The target is a DUF86 domain-containing protein from Bacillota.

Target sequence: MVDKEKVEQRLIKLEQAVRKLKEIAMCSWDEYSNNEALRDRAERNLQVAAQACIDIANHIIADRGYRTPQGYADSFAVLSEEGLIPVELATKMKMVAGFRNILVHDYLEIDNRIVYKSLKDLNDFIEFAKHIYHLL

Starting minibinder sequence: MIEELKKILKDFKEKYGLTNTVEAFEKMAKEYGHTLEEAFELLAKKLKENPNIESAGHVLYIIEEALREN

However plausible they seem, the structures and binding effects described here are computed predictions, not measurements.

## Design 1: K27->H

K27, in the binder's second helix, rests against target Y107. What is your best estimate: does K27->H strengthen, weaken or preserve binding?

It weakens binding greatly, by this estimate. The variant cannot be placed on the target with confidence, so its contacts are unknown. Lysine's long, flexible chain may lie along the tyrosine ring in a way that the shorter, stiffer histidine cannot. The starting sequence remains the working design, the one each new mutation is made on and compared with.

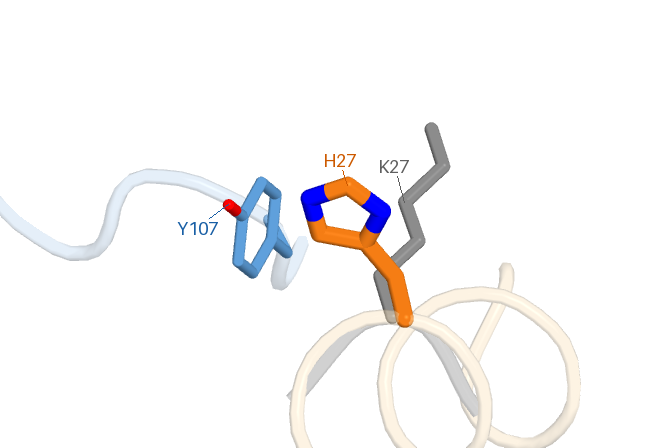
K27->H beside target Y107, with the variant laid onto the earlier pose, the old side chain in gray, the new one in orange and the target residue in blue. These views use one predicted model apiece and draw its polar contacts as dashes; the description keeps to bonds found in a majority of the models.

## Design 2: Y16->K

Y16, in the binder's first helix, only grazes target I110 and I114. Is Y16->K predicted to strengthen or weaken binding?

It is predicted to weaken it severely, and Y16 stays. No reliable bound arrangement emerges, and such faint contacts hardly explain the loss. The ring may support the binder's own fold, or a charge may be unwelcome near the isoleucines.

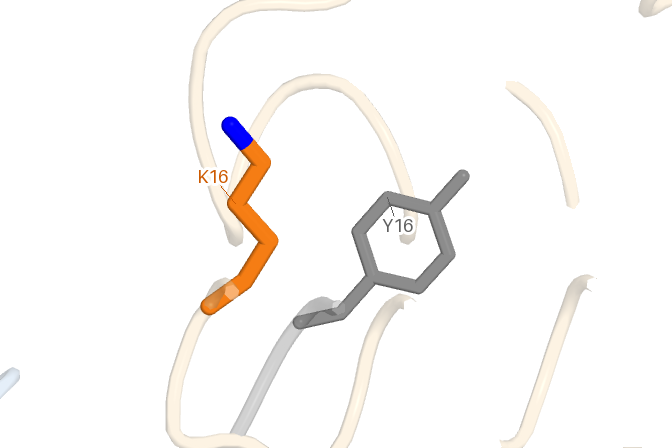
Y16->K, with no target residue near enough to be drawn.

## Design 3: L60->M

L60, in the binder's fourth helix, sits against target N101, I102, H105 and L108. Does L60->M favor or disfavor binding?

It favors binding in the prediction, and M60 enters the working design. Methionine keeps those neighbors and also reaches target G98. Glycine leaves room on a helix surface, which a longer, unbranched side chain can plausibly fill.

Elsewhere, binder L18 gains contact with target I110, binder H58 with target M95, and binder Y61 with target A73. Binder T19 moves off target D111, while binder N20 loses its packing against target E109 and its hydrogen bond to that residue's backbone.

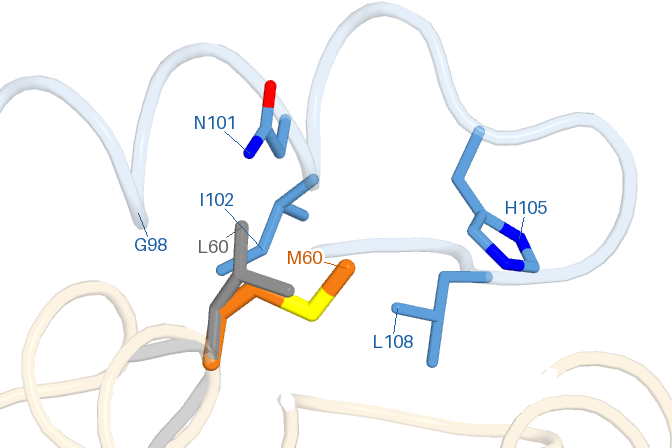
L60->M among target G98, N101, I102, H105 and L108, with the old binder laid onto the new pose.

## Design 4: H58->N

H58, also in the binder's fourth helix, now leans on target M95. Would you expect the H58->N variant to keep, gain or lose binding?

It is likely to lose a great deal, so H58 is retained. Where this variant would sit is uncertain. Asparagine can still form hydrogen bonds, but it is smaller and has no ring, so it probably offers the methionine too little surface.

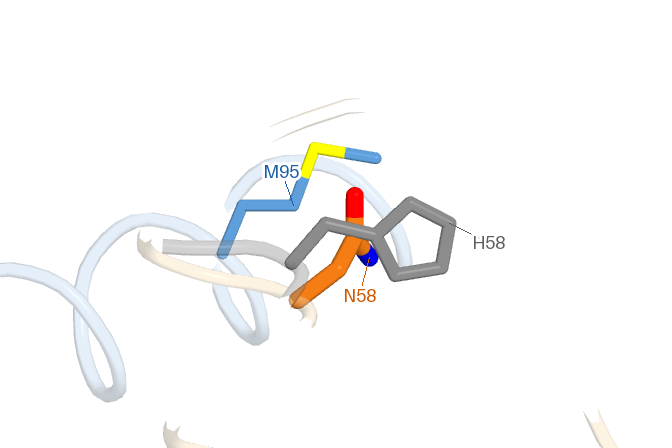
H58->N next to target M95.

## Design 5: K6->E

K6 lies in the binder's first helix and has no lasting contact with the target. By your estimate, does the charge reversal K6->E strengthen, weaken or preserve binding?

It strengthens binding, by this estimate, and E6 is carried forward. The glutamate has no lasting target contact either. Binder T19 and N20 gain packing against target E109 and L108 respectively, while binder L18 leaves target I110 and binder A24 leaves target L108.

These exchanges do not clearly explain the gain. One possibility is that glutamate steadies its helix by pairing with the binder's K10, a turn away.

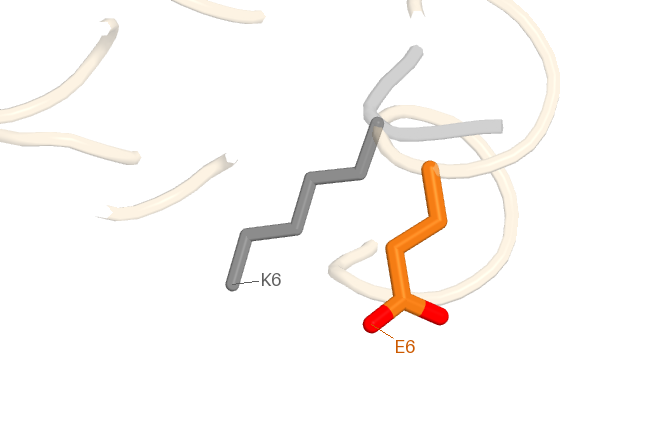
K6->E, with no target residue within drawing distance.

## Design 6: E64->H

E64, a helical turn beyond M60 on the binder, lies against target N101 and forms a hydrogen bond with it. Is the E64->H variant predicted to bind more strongly or more weakly?

Much more weakly, according to the prediction, and E64 stays. Histidine still touches target N101, but the hydrogen bond is gone, and binder M60 loses contact with that asparagine too. A flexible carboxylate seems better placed than a ring to meet the asparagine's amide.

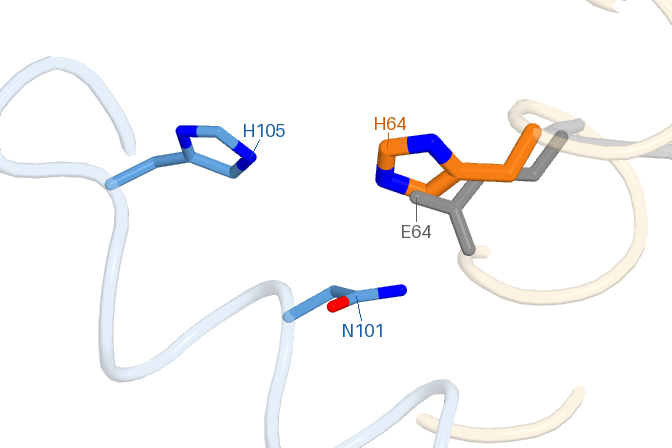
E64->H with target N101 and H105.

## Design 7: E65->N

The next binder residue, E65, just brushes Q70 in a target loop. Would you say that E65->N favors or disfavors binding?

It disfavors binding as modelled, and the mutation is dropped. N65 makes no consistent contact with the target. Losing so light a touch explains little, and the cost may instead come from asparagine being a poorer helix former than glutamate.

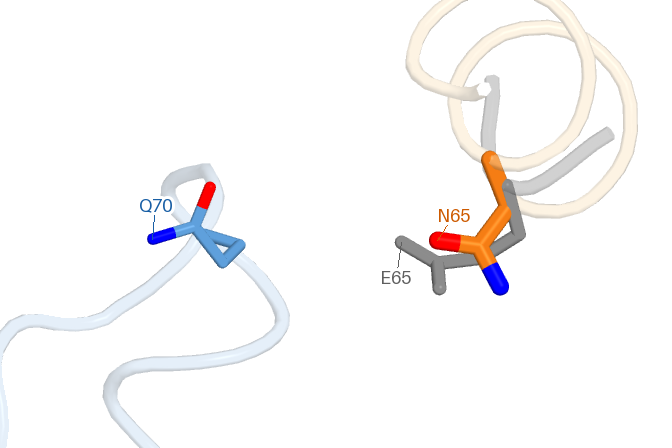
E65->N near target Q70.

## Design 8: R68->M

R68, near the end of the binder's fourth helix, lies along target Q70 and donates a hydrogen bond to its backbone. Is the R68->M variant expected to keep, gain or lose binding?

It is expected to keep about the same binding, and the working design retains R68. Methionine only skims target Q70 and G71 and cannot donate the hydrogen bond. That bond therefore appears to add little, perhaps because water can satisfy the same groups.

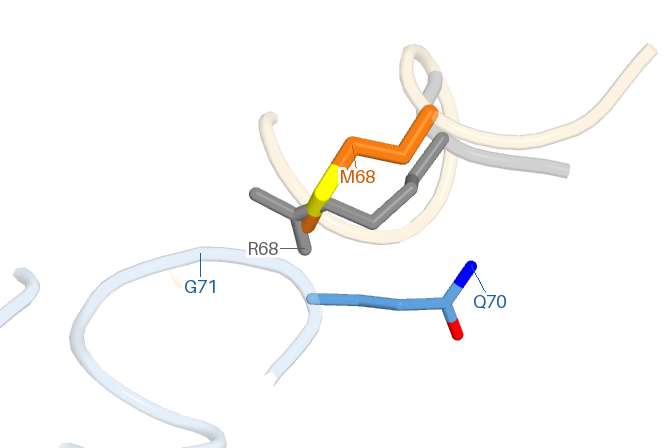
R68->M beside target Q70 and G71.

## Design 9: G57->S

G57, in the binder's fourth helix, comes just within reach of target M95, G98, F99 and I102. Would you estimate that G57->S strengthens, weakens or preserves binding?

It weakens binding sharply, by this estimate, so G57 remains. Serine presses against target M95 and F99, and binder Y61 also picks up M95, yet added contact need not mean a better fit. Glycine probably lets the helices approach closely, whereas serine pushes a polar hydroxyl into a tight, nonpolar space.

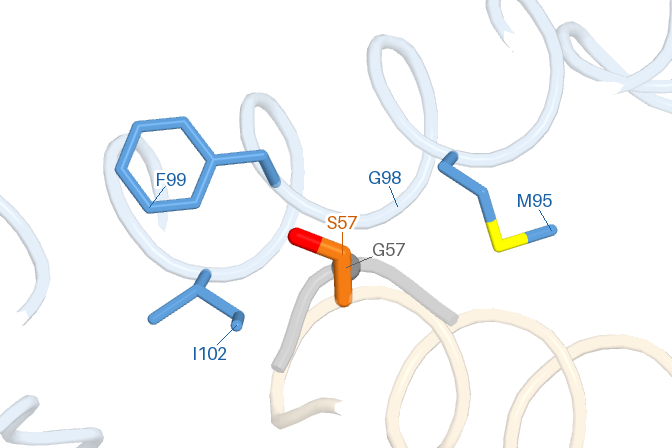
G57->S facing target M95, G98, F99 and I102.

## Design 10: S55->A

S55, in the loop leading into the binder's fourth helix, makes only glancing contact with target M95. Does the prediction have S55->A strengthening or weakening binding?

It predicts far weaker binding, and S55 is kept. The variant has no dependable placement on the target, and the old contact does not account for that. Serines just before a helix often cap it by hydrogen bonding to the backbone, so removing the hydroxyl may unsettle this part of the binder.

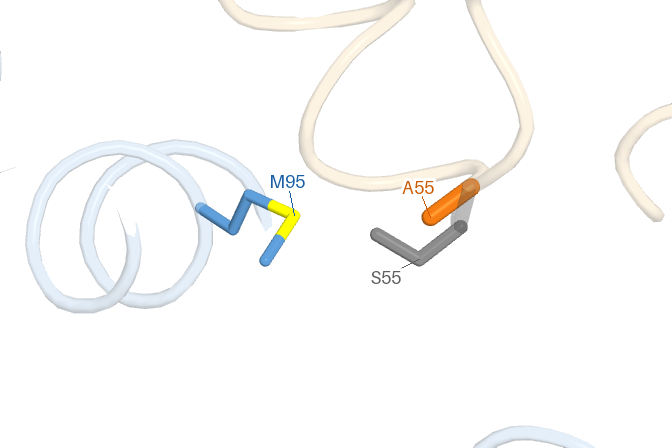
S55->A near target M95.

## Design 11: N20->I

N20, in the loop after the binder's first helix, rests on target L108. Is binding favored or disfavored by N20->I?

Predicted binding is favored, and I20 joins M60 and E6 in the working design. Isoleucine meets the same target leucine, presumably as a better nonpolar partner than asparagine's amide. The gain comes even though binder E31 loses its hydrogen bond to target Y107.

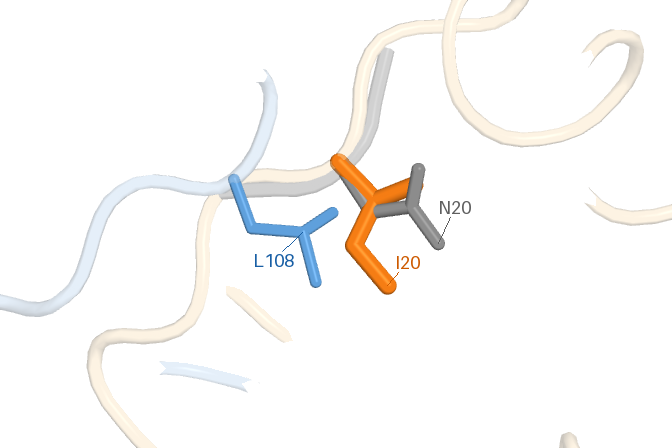
N20->I against target L108.

## Design 12: M60->L

Binder M60 now nestles among target G98, N101, I102 and L108. With E6 and I20 in place, should M60->L, a return to the starting residue, keep, gain or lose binding?

It is predicted to lose heavily, and M60 stays. Leucine touches target G98, I102 and L108 but misses N101, and the return of the bond between binder E31 and target Y107 does not compensate. Leucine reaches N101 in the starting design and G98 here, which suggests that methionine's advantage lies in spanning both at once.

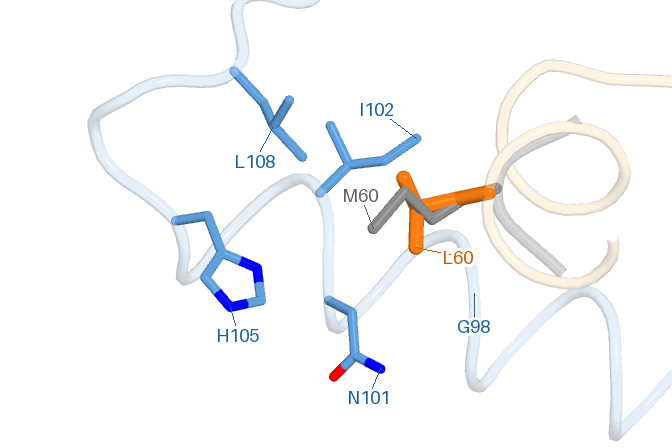
M60->L among target G98, N101, I102, H105 and L108.

## Design 13: S55->L

Binder S55 still sits at the fringe of target M95. Is S55->L, which brings a larger nonpolar side chain, predicted to strengthen or weaken binding?

It is predicted to weaken it greatly and is not adopted. Leucine, too, only grazes the methionine, although binder E31 again bonds to target Y107. With both a small and a large nonpolar replacement faring badly, the likeliest common cause is the missing hydroxyl.

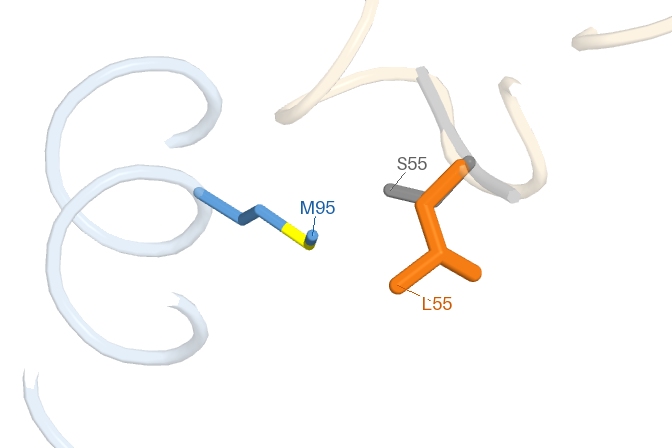
S55->L near target M95.

## Design 14: Y61->K

Y61, in the binder's fourth helix, lies across target A73 and K94. What would you estimate for Y61->K: stronger, weaker or unchanged binding?

Far weaker, by this estimate, so Y61 is retained. The new lysine touches target K94 but no longer A73. The broad ring seems to bridge these separate stretches of the target, while lysine covers less and brings a positive charge close to another.

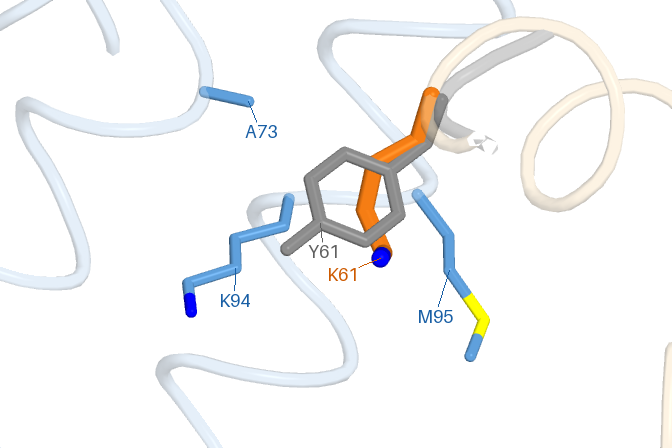
Y61->K with target A73, K94 and M95.

## Design 15: H58->F

Binder H58 sits against target M95. Does H58->F, exchanging one ring for another, favor or disfavor binding?

It disfavors computed binding, and H58 stays. Phenylalanine still meets target M95, so the contacts alone do not explain the decline. The setback is milder than with asparagine, though that was tried on an earlier working design. A ring may supply part of what is needed, with histidine's compact size or polar nitrogens supplying the rest.

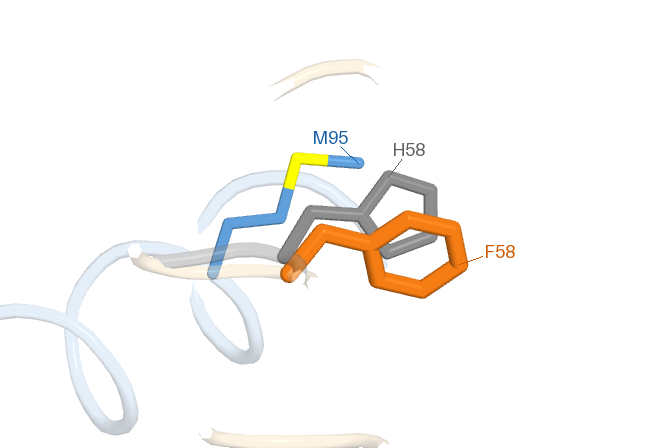
H58->F next to target M95.

## Design 16: E64->L

Binder E64 still holds target N101 through both packing and a hydrogen bond. Do you expect the E64->L variant to keep, gain or lose binding?

It is expected to lose binding, and the working design is unchanged. Leucine preserves the packing against target N101, but its side chain cannot hydrogen bond. Histidine gives up the same bond, which points to that polar interaction as the reason glutamate is preferred.

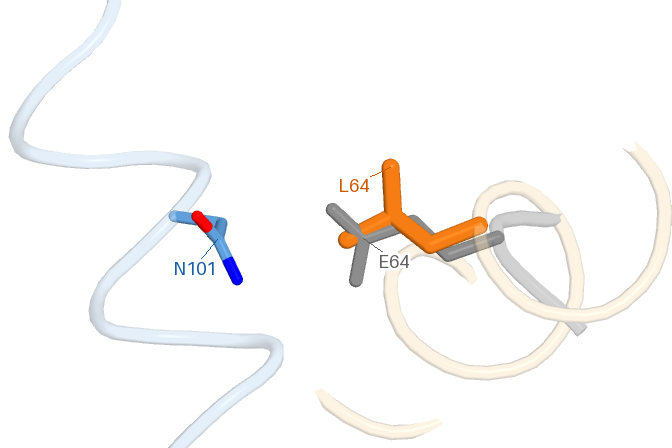
E64->L beside target N101.

## What the predictions favor

The best design of the series carries K6->E/N20->I/L60->M. It is predicted to bind far better than the starting design, and its interface is modelled with confidence.

Final sequence: MIEELEKILKDFKEKYGLTITVEAFEKMAKEYGHTLEEAFELLAKKLKENPNIESAGHVMYIIEEALREN

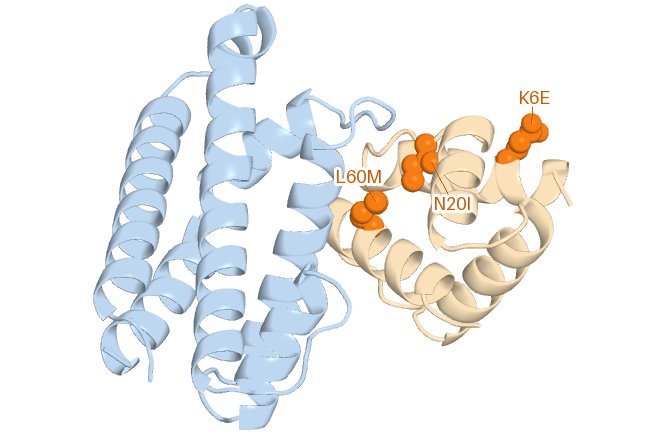
The whole final complex, with the target in pale blue, the binder in pale orange and the side chains that differ from the start as orange spheres.

The predictions favor a binder whose fourth helix fits closely against the target from K94 to I102. On the binder, that means flexible, nonpolar M60 spanning target G98, N101, I102 and L108, and G57 leaving room for a close approach. It also means a small polar ring at position 58 for target M95, a broad aromatic ring at 61 for target A73 and K94, and glutamate at 64 to hydrogen bond with target N101.

Alongside this helix, binder G17 and T19 pair backbone to backbone with target D111 and E109. Nonpolar side chains suit this binder loop, with L18 on target I102 and I20 on target L108. Binder A24, K27 and M28 gather around target Y107, and lysine is preferred to histidine at 27.

The predictions also favor binder E6, Y16, S55 and E65 despite their scant target contact, possibly because they support the fold, while position 68 tolerates methionine. They argue against shortening binder M60 to leucine, adding even a small polar side chain at 57, removing the hydroxyl at 55, replacing the rings at 16, 58 or 61, and giving up the hydrogen bond at 64.